# A nanobody against a DUF7344 domain-containing protein

The surface covered by this nanobody, on a DUF7344 domain-containing protein from Natrialbaceae, was largely helical. It combined nonpolar side chains with several acidic ones and extended to the end of the target chain. All structures and binding outcomes described here were computed, with no experimental measurement behind them.

Target sequence: MNQHEAFEILADADRQHILYELVENDGVSTVSDLSQRIASCSDTAHETAFKHAKVSLVHNHLPRLEHYGVLEYDTRSGDVVLTDTGSVEPILNAAEEVERTVAGAAQSI

Starting nanobody: QLQLVESGGGLVQAGGSMRLSCAASRNVKYLIVGWHRQAPGKQRELVAKIFLSTIDYADSVKGRFTISRDNTKNTVYLQMNSLKVEDTAVYYCAARFLLSTELYWGQGTQVTVSS

Residues are numbered sequentially along each chain, not by an antibody convention. Each trial modified the incumbent, meaning the best design up to that point.

## 1. K49S

Compared with the starting design, the K49S variant was predicted to bind far more weakly. In the binder's CDR2, K49 had formed a salt bridge with target E96, hydrogen-bonded to the backbone of S108 and rested against I109. The serine variant could not be placed reliably, suggesting that these interactions outweighed any repulsion between the lysine and nearby target R100.

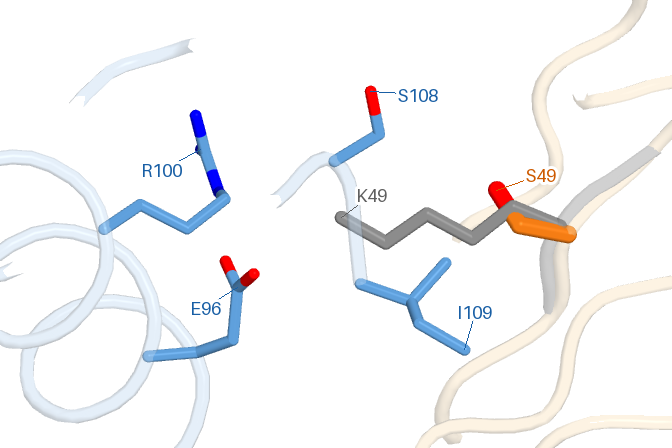
K49S overlaid on the earlier pose, with the old side chain gray, the new one orange and target E96, R100, S108 and I109 blue. The close-ups each come from a single predicted structure, whose polar contacts are dashed; the discussion ignores those that don't recur across predictions.

## 2. R96K

The prediction for R96K was, in a word, better. In CDR3, the arginine had paired with target E96 and E99, whereas lysine retained the E99 bridge and the packing against I109. Binder L103 gained contact with target Q107, and binder K49 lost its hydrogen bond to target S108. These contacts did not readily explain the gain, but the variant became the incumbent.

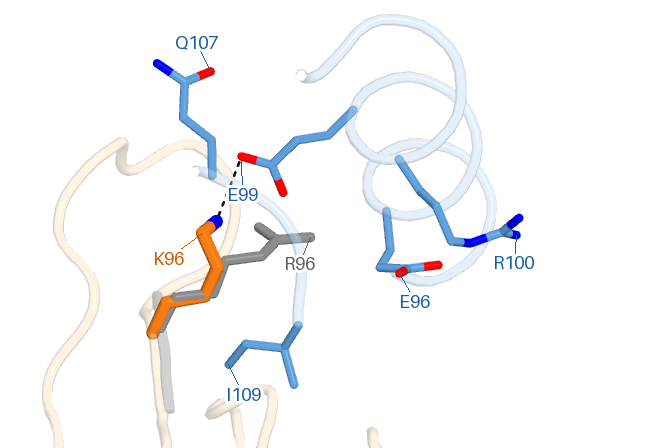
R96K beside target E96, E99, Q107 and I109.

## 3. Y30F, I32M, G34Y and A95F

When it came to Y30F, I32M, G34Y and A95F, predicted binding became much worse. Binder Y30 had lain against target V23, D26, L82 and L92, and binder I32 against target E96 and I109. The small binder residues G34 and A95 had only grazed I109. No dependable pose emerged, possibly because aromatic rings overcrowded those two sites, although no substitution was tested alone.

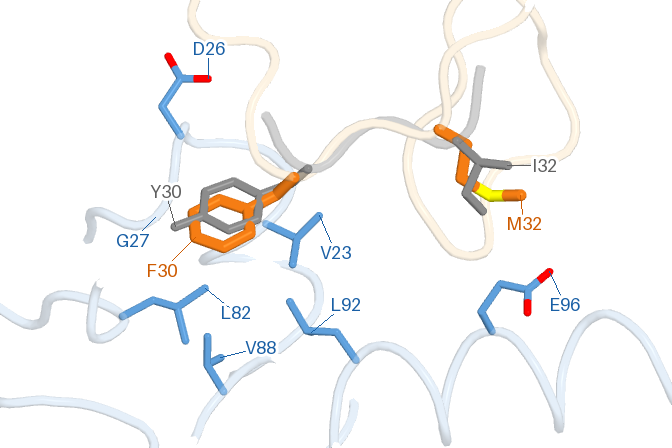
Y30F and I32M near target V23, D26, L82, L92 and E96.

## 4. V33T, F97V, L98R and L99V

Modelled here were V33T, F97V, L98R and L99V, which appeared to impair binding severely. In CDR3, F97 had touched target E24, L98 had covered target L92, A95 and E96, and L99 had met target Q16 and Y20. Shrinking two of these side chains and putting a charge against a partly nonpolar patch may explain why no credible complex formed.

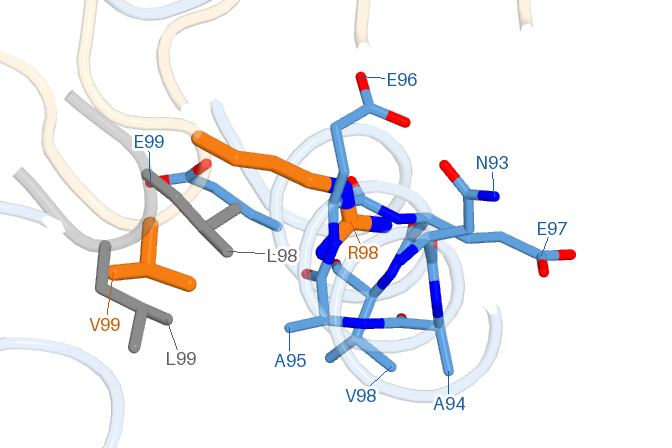
L98R and L99V overlaid on the earlier pose, near target A95, E96 and E99.

## 5. F51Y, L52I, S53G and S100T

Against the incumbent, the variant carrying F51Y, L52I, S53G and S100T was predicted to bind much more weakly. Binder F51 and L52 had together covered target E89, L92 and E96, with binder S53 hydrogen-bonded to E89 and binder S100 touching target Y20. The variant's placement was uncertain. Glycine removed a bonding hydroxyl, and the other substitutions, though conservative, may have disturbed the fit.

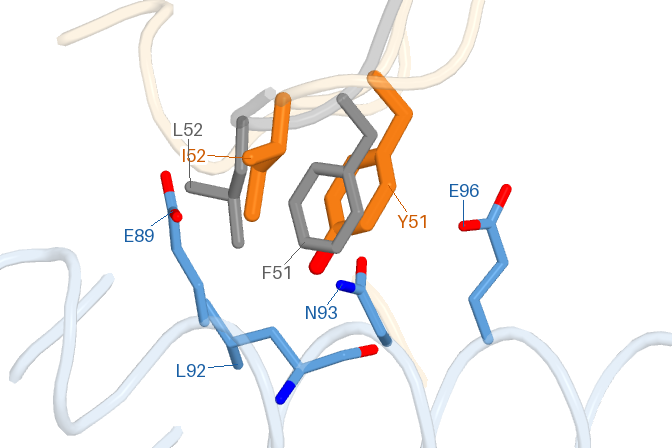
F51Y and L52I beside target E89, L92, N93 and E96.

## 6. A94V, K96R, F97W and L99F

One word summed up the prediction for A94V, K96R, F97W and L99F: better. Binder F99 kept leucine's contacts, including a backbone hydrogen bond to target E99, and also reached target L10, L19 and A95. Binder W97 added target V23, while binder V94 settled against target I109 and the restored R96 hydrogen-bonded to that residue's backbone. Broader nonpolar coverage plausibly helped, and all four substitutions were carried forward.

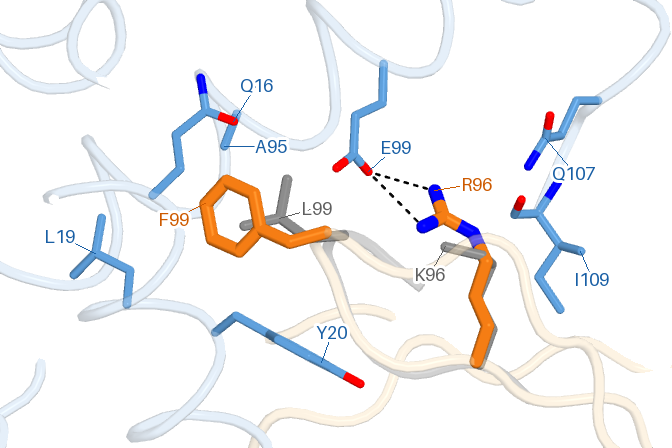
L99F and K96R with target Q16, L19, Y20, A95, E99 and I109.

## 7. Y30L, W97P, L98S and F99M

With Y30L, W97P, L98S and F99M, predicted binding fell sharply. The set removed three aromatic side chains that had covered target residues including L19, Y20, V23 and L82, and it made binder position 98 small and polar. Lost packing, perhaps compounded by proline's constraint on CDR3, could account for the lack of a well-defined pose.

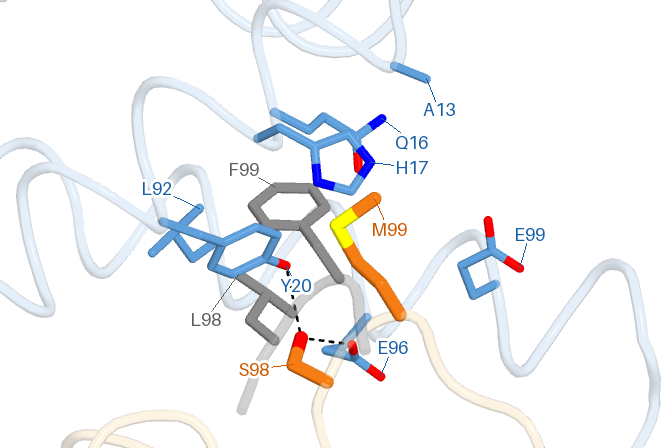
F99M and L98S near target Q16, Y20, L92 and E96.

## 8. L98P

The substitution modelled in this case was L98P, and it appeared to weaken binding greatly. Leucine had rested on target L92, A95 and E96; in a shifted pose, proline touched target Y20 and A95, with a backbone hydrogen bond to Y20. Other contacts formed, but binder Y30 left target D26 and L82. Proline probably reshaped the loop at a cost the new interactions could not repay.

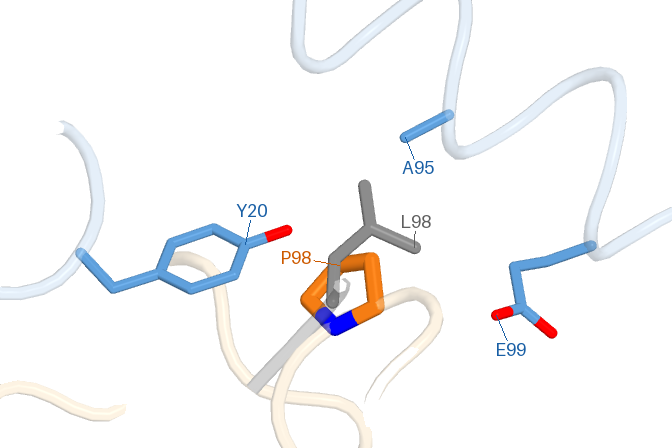
L98P with target Y20, A95 and E99, the old binder overlaid on the new pose.

## 9. R26K, K29R, L98F and F99I

Relative to the incumbent, the variant with R26K, K29R, L98F and F99I was predicted to bind more tightly. In CDR1, K26 gained a salt bridge with target D26, and R29 paired with target E89 while leaning on L92. In CDR3, F98 covered target I91, L92 and A95, while the smaller I99 retained target Q16, L19 and Y20.

The pose shifted: binder K49 exchanged target E96 for E99, and framework residues H36 and L46 engaged target I109. Better charge pairing may have contributed, though its share could not be separated from the repacking. This variant became the incumbent.

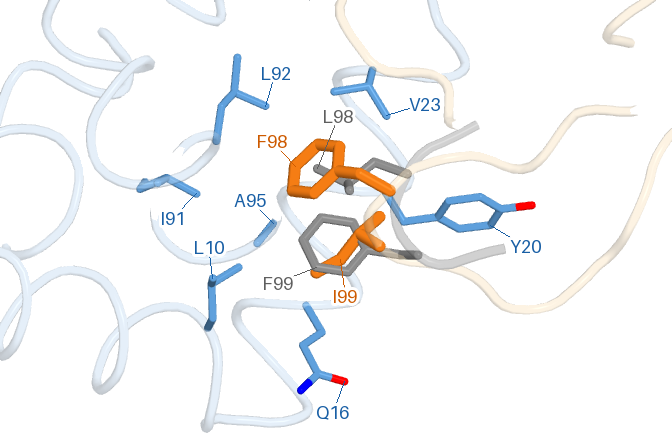
F99I and L98F among target Q16, Y20, I91, L92 and A95.

## 10. K26Y, R29N, K49M and W97Y

In brief, the prediction for K26Y, R29N, K49M and W97Y was far worse. Binder K26, R29 and K49 had formed salt bridges with target D26, E89 and E99, respectively, and binder W97 had spanned target Y20, V23 and E24. No trustworthy pose remained, consistent with a need for positive charge opposite this acidic surface.

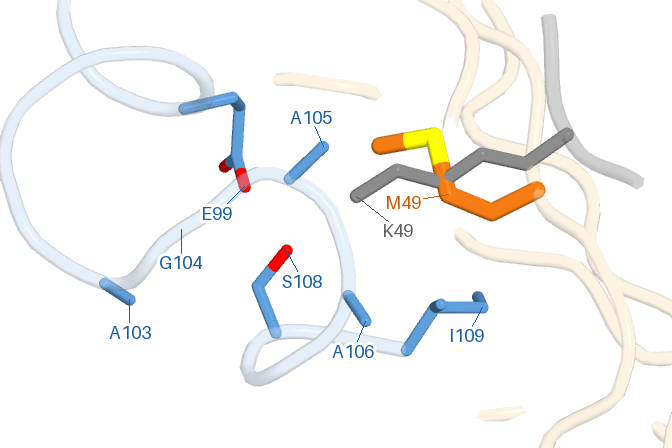
K49M near target E99, A103, S108 and I109.

## 11. K26R, I32S, V33M and F51K

As for K26R, I32S, V33M and F51K, predicted binding became much poorer. Binder I32 had touched target I109, and binder F51 had lain across target A95 and E96, whereas binder V33 had no consistent partner. The complex was left poorly defined, perhaps through lost nonpolar packing. Adding a lysine near a target glutamate did not rescue this combination.

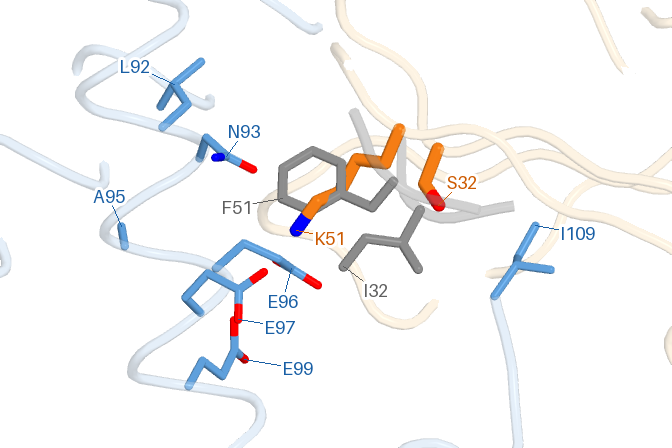
F51K and I32S beside target A95, E96, E99 and I109.

## 12. K49M, A95W, R96Y and L103F

This trial modelled K49M, A95W, R96Y and L103F, which appeared to damage binding heavily. Binder K49 and R96 had both paired with target E99 and, along with binder L103, packed around target I109. Removing both charges while adding bulk nearby offered a likely reason why the variant found no convincing position.

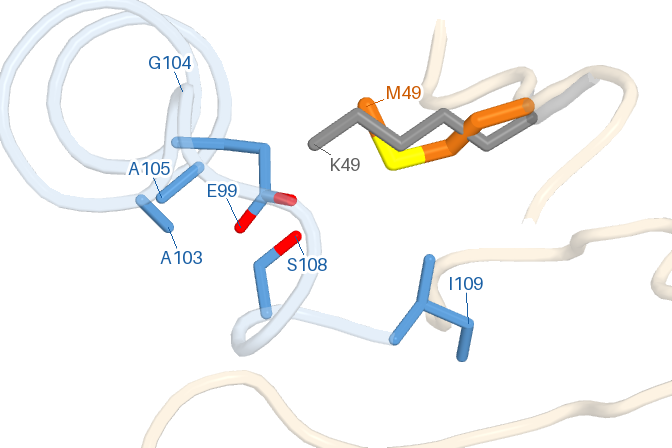
K49M overlaid on the earlier pose, with target E99, S108 and I109.

## 13. L103S

The L103S variant was predicted to bind far less tightly than the incumbent. Serine traded leucine's packing on target I109 for a hydrogen bond to its backbone. Binder L46 also lost I109, and binder R96 lost its bond to target S108, although binder R29 gained one to target T85. Nonpolar enclosure of I109 seemed to be worth more than the new hydrogen bonds.

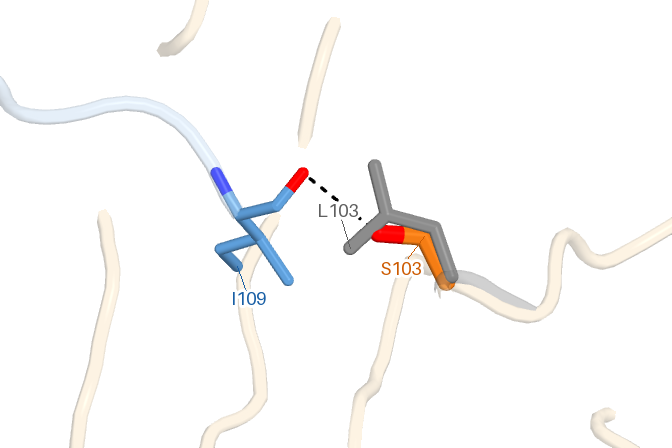
L103S next to target I109.

## 14. Y30K

Put briefly, the prediction for Y30K was much worse. The tyrosine had rested on target V23 and L92, and with lysine the binder could not be positioned with confidence. A charged amine was probably a poor replacement for a ring over these hydrocarbon side chains, despite the acidic residues in the region.

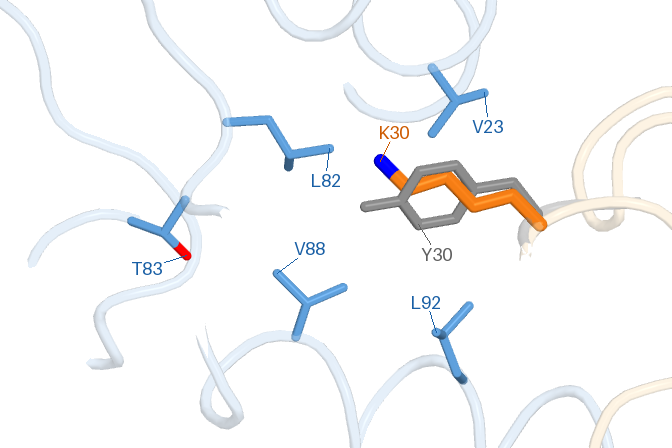
Y30K overlaid on the earlier pose, near target V23, L82 and L92.

## 15. Y30L, I32Y, L52G and W97P

When it came to Y30L, I32Y, L52G and W97P, predicted binding dropped steeply. Binder Y30, L52 and W97 had together covered target Y20, V23, E24, L92 and E96, while binder I32 had met target I109. No reliable arrangement was found, plausibly because the three smaller replacements withdrew too much packing surface.

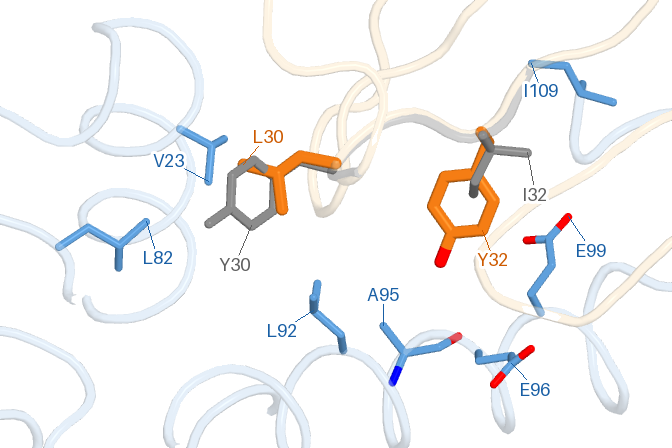
Y30L and I32Y overlaid on the earlier pose, with target V23, L92, E99 and I109.

## 16. I32F

Modelled in this case was I32F, which appeared to leave binding about the same. Phenylalanine kept the contact with target I109 and reached target E99. Binder F51 gained target L92, while binder L46 lost I109. The gains and the loss may have cancelled, and the incumbent was retained.

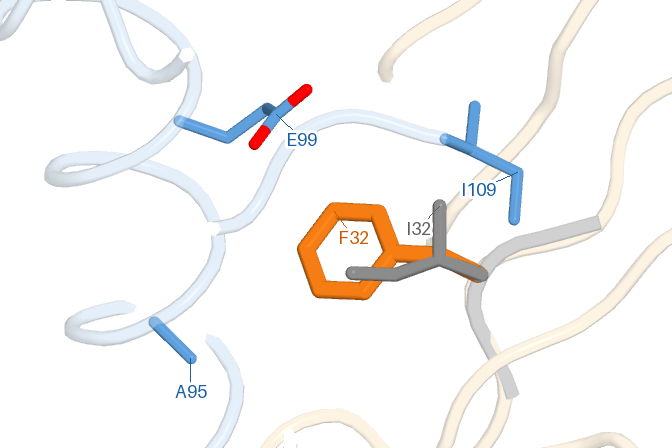
I32F beside target A95, E99 and I109.

## What the predictions favored

The best design came from trial 9 and was predicted to bind far better than the starting nanobody. It carried R26K, K29R, A94V, F97W, L98F and L99I, with position 96 restored to arginine.

Final nanobody: QLQLVESGGGLVQAGGSMRLSCAASKNVRYLIVGWHRQAPGKQRELVAKIFLSTIDYADSVKGRFTISRDNTKNTVYLQMNSLKVEDTAVYYCVARWFISTELYWGQGTQVTVSS

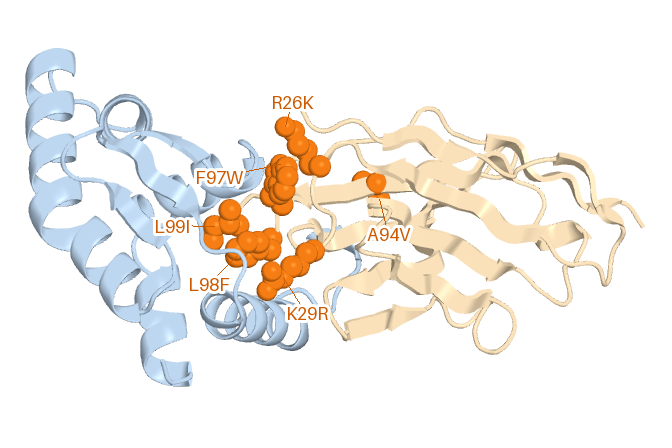
The final complex, with the target pale blue, the binder pale orange and the side chains that differ from the start as orange spheres.

The predictions favored substantial nonpolar side chains over the target's helices. Binder W97, F98 and I99 covered the patch that included target L19, Y20, V23, I91, L92 and A95, supported by binder Y30, F51 and L52. Another cluster, including binder I32, L46, V94 and L103, surrounded target I109, and position 32 also tolerated phenylalanine.

They also favored positive charges with specific partners: binder K26 with target D26, binder R29 with target E89, and binder K49 and R96 with target E99. The small polar binder residues S53 and T54 added hydrogen bonds to target E96.

The clearest things to avoid, each tested alone, were serine at binder position 49 or 103, lysine at 30 and proline at 98. Bulky aromatics at binder positions 34 and 95 were disfavored only in combination with other changes. Likewise, every retained substitution arrived in a group, so the predictions supported those combinations more firmly than any one member.